# Designing a nanobody against stage V sporulation protein S

The target was bacterial stage V sporulation protein S.

Target sequence: METLKVSSKSNPNKVAGAIVGSLNKNEKLEIQAIGAGAVNQASKALAVARRFLAEEGKDLYAVPGFIEVEIDGETRTGITFRVYLTKKKAE

Starting nanobody, numbered sequentially rather than by an antibody scheme: QLQLVESGGGLVQAGGSLRLSCTASGSTVIMGWFRQGPGKEREFVAYILVDSGDTYYADSVKGRFTISRDNAKNTLYLQMNSLKSEDTAVYYCAALGAGYSYNLVWGKGTRVTVSS

Every structure and binding effect here was computed, not measured.

## 1. V29→Q and Y102→N

We began with two mutations. The binder's V29, in the CDR1 loop, rested against target N13 and K14. Its Y102, in CDR3, touched target P12 and V48 and made a backbone hydrogen bond to R51.

The binder bearing V29→Q and Y102→N was predicted to fall far short of its parent, the starting design. No reliable complex emerged. Both mutations replaced nonpolar surface with an amide, which may have cost packing, but we could not separate their effects.

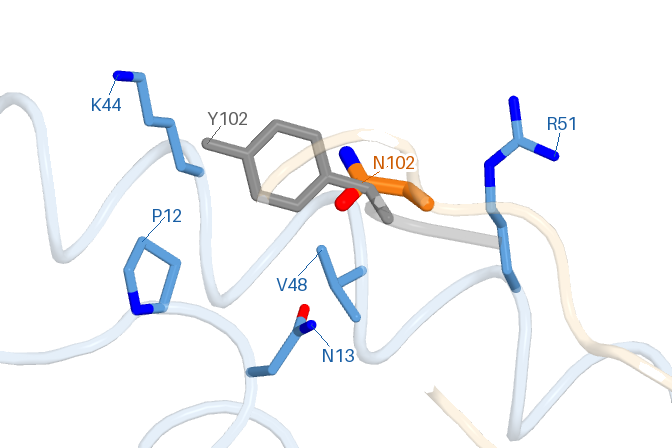
Binder Y102→N near target P12, V48 and R51, with the old side chain gray, the new one orange and target residues blue. The close-ups each come from a single predicted structure, whose polar contacts are dashed; the text counts only contacts that most of the models share.

## 2. I30→D

Next came I30→D, in CDR1, where the isoleucine lay against the target's F52.

With this mutation, the prediction went, the nanobody would bind far worse. Its position on the target was uncertain. A carboxylate is costly to strip of water, and an aromatic neighbor probably offered little in return.

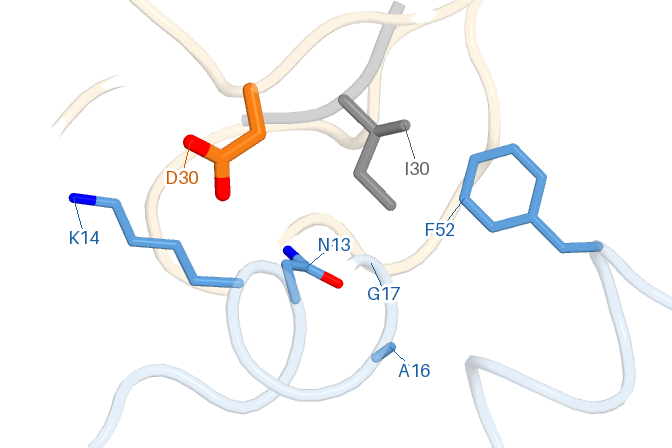
Binder I30→D beside target N13, G17 and F52.

## 3. I30→E

What about I30→E, one carbon longer, at that same contact with target F52?

With the parent as the baseline, it sharply lowered predicted affinity. Again we had no dependable structure, and the extra reach apparently did not make the charge acceptable.

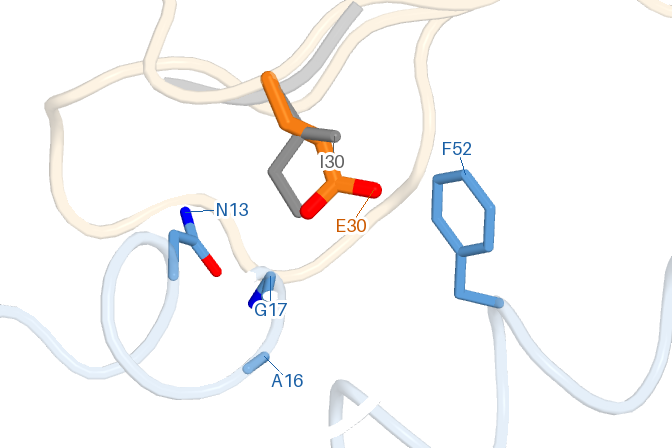
Binder I30→E beside target A16, G17 and F52.

## 4. I30→E and G99→A

This design paired I30→E, facing target F52, with G99→A in CDR3, where the glycine grazed target N13.

The binder bearing both badly underperformed the parent in the calculation, and its placement stayed unresolved. The glutamate alone had done similar damage, so we learned little about the alanine.

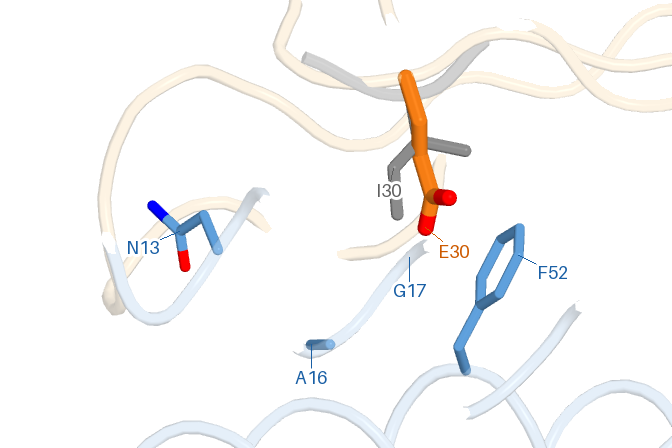
Binder I30→E in the double mutant, near target N13, G17 and F52.

## 5. L49→F and L96→V

Here L49→F enlarged a CDR2 residue lying on target G17, while L96→V shortened a CDR3 residue touching target N13 and V48.

If both were made, binding was expected to be much weaker. There was no trustworthy complex to inspect. The ring might have crowded the target helix, the valine might have left a gap, or both.

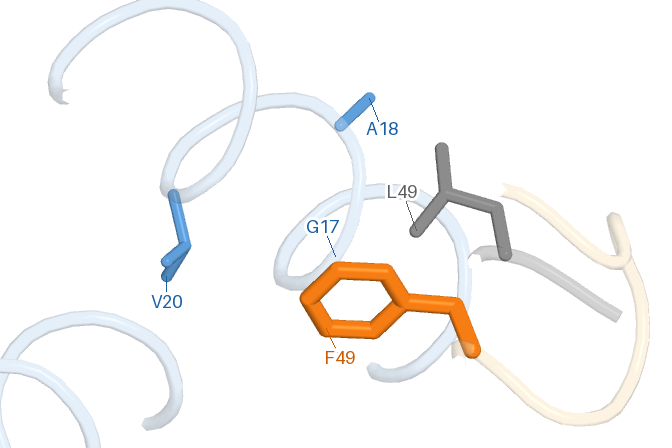
Binder L49→F near target G17, A18 and V20.

## 6. L49→T

Then L49→T put a small polar side chain in place of the leucine over target G17.

Predicted affinity stayed about at baseline, and the parent was kept. The threonine only brushed target G17 and G21, while binder Y56 traded its contact with G21 for a hydrogen bond to target K58. The leucine's packing seemed dispensable.

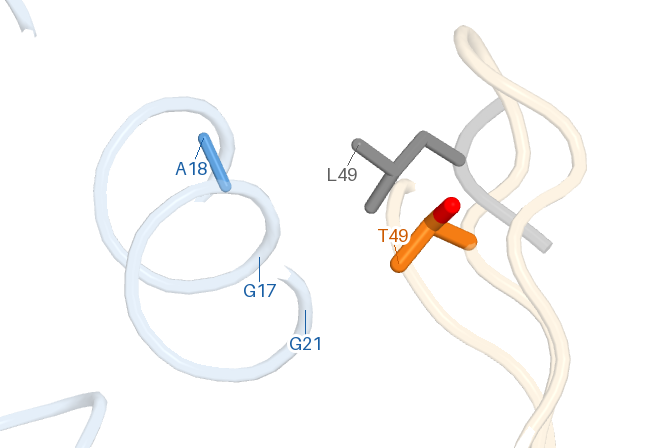
Binder L49→T near target G17, A18 and G21.

## 7. I30→Y

Back at the contact with target F52, I30→Y exchanged a branched chain for an aromatic ring.

The binder bearing it was predicted to underperform the parent. The tyrosine still touched F52, so the contacts did not explain the loss. Perhaps its bulk or hydroxyl fitted less comfortably.

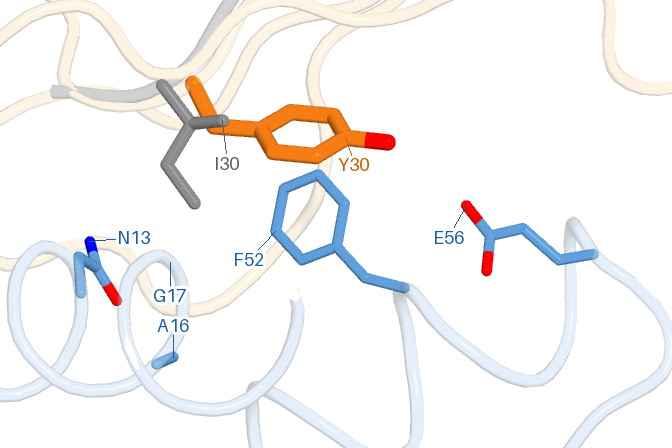
Binder I30→Y among target G17, F52 and E56.

## 8. N103→D

In CDR3, N103→D altered an asparagine that was hydrogen-bonded to target R51.

With this mutation, the nanobody was expected to bind better, and the design became the new parent. The hydrogen bond had become a salt bridge. Aspartate has nearly the shape of asparagine, so it probably added attraction to the positive arginine without disturbing the fit.

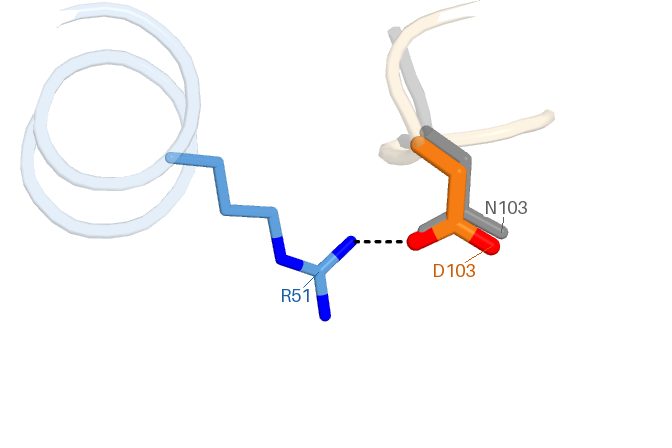
Binder N103→D opposite target R51.

## 9. G99→D and S101→N

On that background came G99→D and S101→N. The glycine had only skimmed target N13, and the serine had made a backbone hydrogen bond to it.

Relative to the parent, the pair raised predicted affinity, and both were carried forward. Binder D99 gained a backbone hydrogen bond to target N13, and N101 kept the serine's. Binder Y100 now touched target P12 and Y102 reached target K44, although binder Y56 left target G21. The loop may have settled more snugly, but neither mutation could take sole credit.

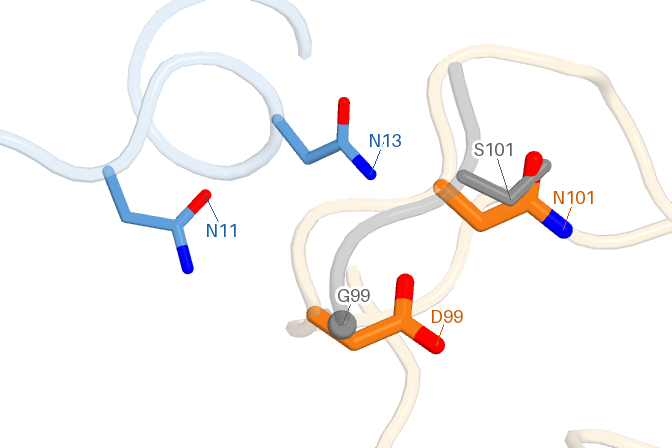
Binder G99→D and S101→N near target N11 and N13.

## 10. Y47→L

At the start of CDR2, Y47→L replaced a tyrosine that touched target V20, F52 and E56 and hydrogen-bonded to N24.

The binder bearing it performed much like the parent in the prediction, and was not adopted. Leucine kept only the F52 and E56 contacts, and binder I30 left target G17. New packing, of binder L49 on target G21 and binder Y56 on target K25, may have compensated.

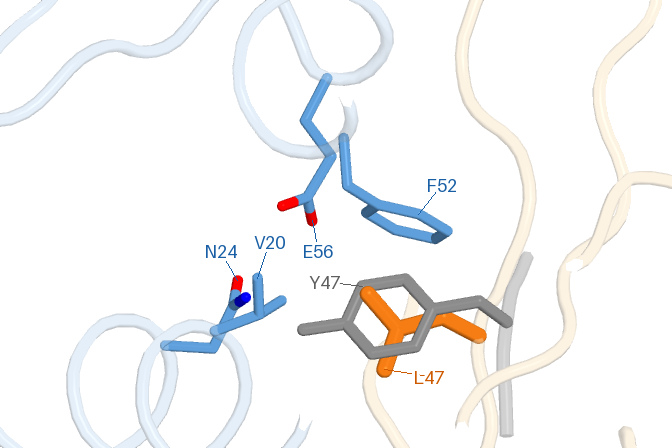
Binder Y47→L among target V20, N24, F52 and E56.

## 11. Y47→W and Y102→F

Now Y47→W enlarged that same tyrosine, and Y102→F removed the hydroxyl from the ring lying against target P12, K44 and V48.

If both were made, the nanobody was predicted to bind worse. The phenylalanine kept its predecessor's contacts, and the tryptophan kept the same neighbors while moving its hydrogen bond from target N24 to E56. Binder I30, however, lost target G17 and V20. The larger ring might have shifted the interface, though the missing hydroxyl could also have mattered.

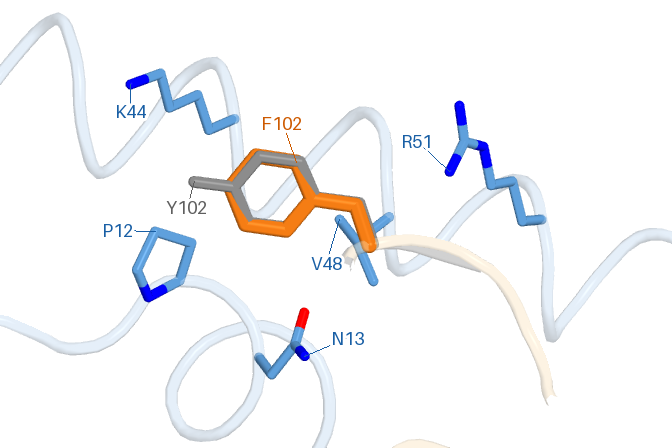
Binder Y102→F near target P12, K44, V48 and R51.

## 12. L104→Q

Late in CDR3, L104→Q changed a leucine nestled against target R51 and F52.

Compared with the parent, it greatly lowered computed affinity. Glutamine still met F52 but no longer R51, and binder I30 lost target V20. An amide was probably a poor substitute for hydrocarbon beside a phenyl ring and the arginine's nonpolar stem.

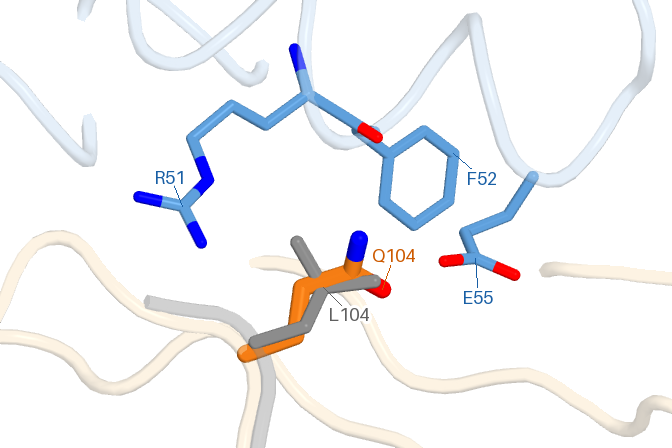
Binder L104→Q near target R51, F52 and E55.

## 13. L96→W and N101→G

This design combined L96→W, at the contact with target N13 and V48, and N101→G, at a backbone hydrogen bond to N13.

The binder bearing them trailed the parent by a wide predicted margin. Tryptophan left target N13 and touched V48, A49, R51 and F52, while glycine kept the backbone bond. Binder D99 switched from target N13 to N11, and binder Y100 and Y102 lost target P12 and K44, respectively. Added bulk, added flexibility or both may have unseated the loop, despite the tryptophan's new neighbors.

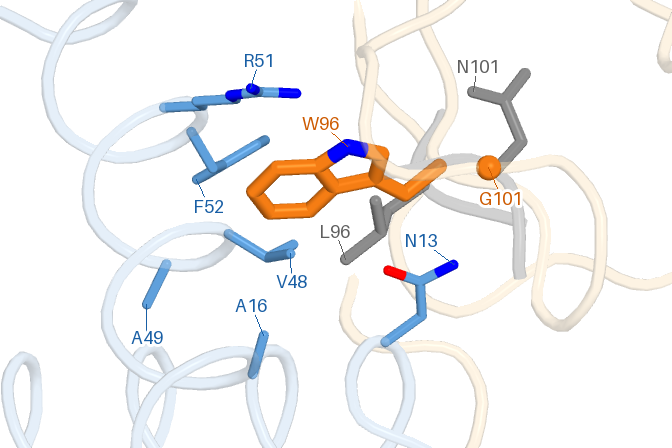
Binder L96→W and N101→G near target N13, V48, R51 and F52.

## 14. I30→Y

I30→Y then returned on the current parent, whose isoleucine touched target G17 and V20 as well as F52.

With tyrosine there, binding was expected to be far worse. Only the F52 contact survived, although binder L49 picked up target G17. The penalty exceeded that in design 7, possibly because the isoleucine now had more packing to lose.

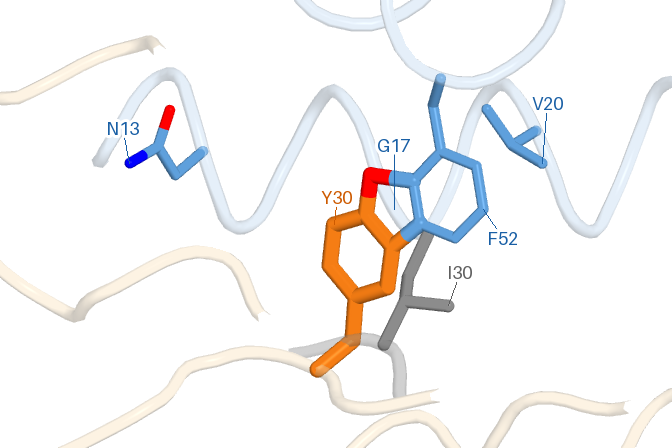
Binder I30→Y among target G17, V20 and F52.

## 15. I30→D and L96→K

Next, I30→D changed the residue facing target G17, V20 and F52, and L96→K the one facing target N13 and V48.

Against the parent, predicted affinity dropped steeply, and no convincing complex formed. Charges at two nonpolar contacts were the likely trouble, though the aspartate alone had been enough in design 2.

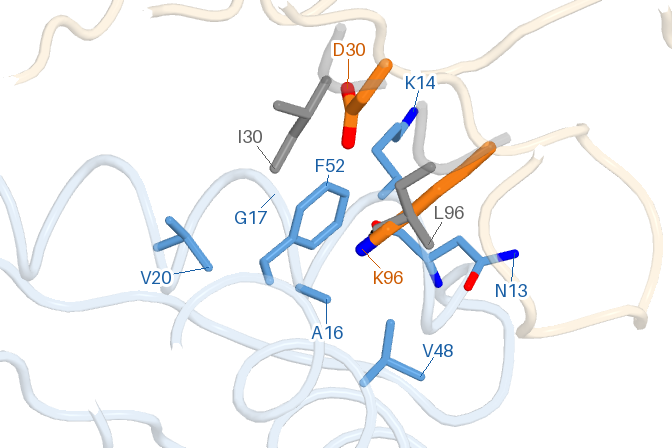
Binder I30→D and L96→K near target N13, V20, V48 and F52.

## 16. L96→G

What about L96→G alone, removing the side chain that met target N13 and V48?

The binder bearing it was predicted to perform far below the parent, and could not be placed reliably. Glycine probably left a cavity and loosened CDR3. This was our most direct evidence that the leucine mattered.

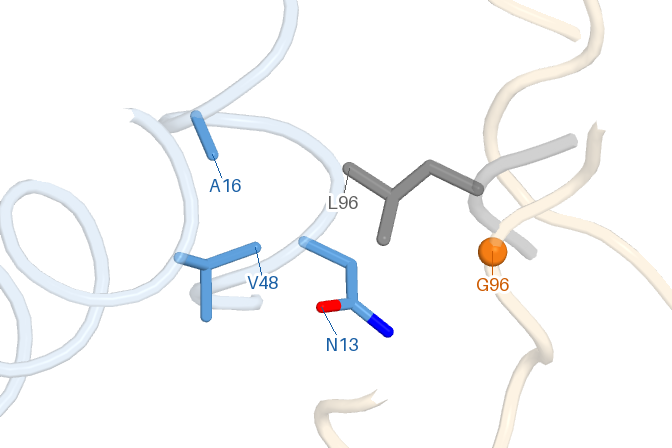
Binder L96→G near target N13, A16 and V48.

## 17. Y56→Q

At the end of CDR2, Y56→Q replaced a tyrosine leaning on target N24.

If this mutation was made, the nanobody was predicted to bind better, and so it was kept. Glutamine still touched N24, while binder I30 lost target G17 and V20, so the contacts did not account for the gain. A flexible amide may simply have suited this polar stretch of helix.

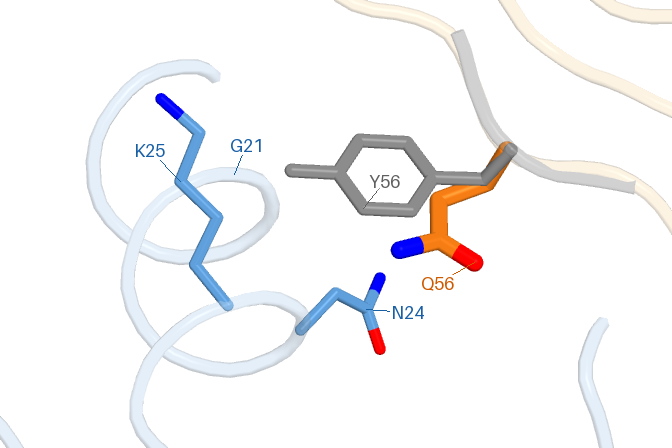
Binder Y56→Q near target G21, N24 and K25.

## What the target wanted

The best design carried Y56→Q, G99→D, S101→N and N103→D, and was predicted to bind far better than the starting nanobody.

Final sequence: QLQLVESGGGLVQAGGSLRLSCTASGSTVIMGWFRQGPGKEREFVAYILVDSGDTQYADSVKGRFTISRDNAKNTLYLQMNSLKSEDTAVYYCAALGADYNYDLVWGKGTRVTVSS

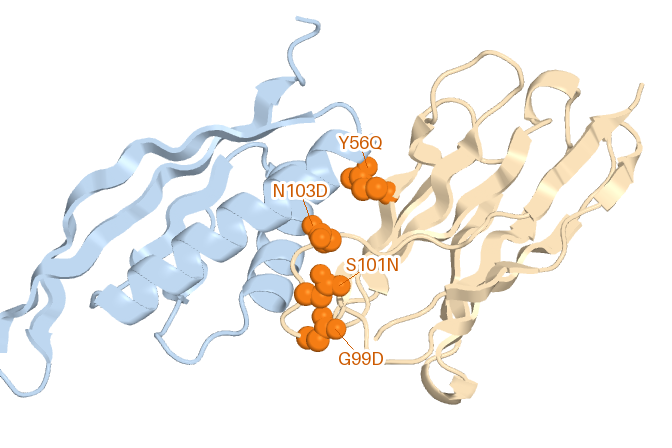
The final complex, with the target pale blue, the binder pale orange and the mutated side chains as orange spheres.

So what should you take away? The predictions favored medium-sized aliphatic side chains at the center of this largely helical site: binder I30 and L104 against target F52, and binder L96 against target N13 and V48.

Around that center they favored complementary charges. Binder D103 paired with target R51, alongside salt bridges never probed by mutation, from binder R42 to target E55 and binder D54 to target K25. They also favored a CDR3 carrying D99 and N101 together, with backbone hydrogen bonds to target N13 and its Y100 and Y102 resting on target P12.

CDR2 was more forgiving, accepting leucine at 47 or threonine at 49 and preferring glutamine to tyrosine at 56. The changes to avoid, by these predictions, were an acid or tyrosine at binder position 30, glutamine at 104 and glycine at 96, where every design that replaced the leucine fared much worse.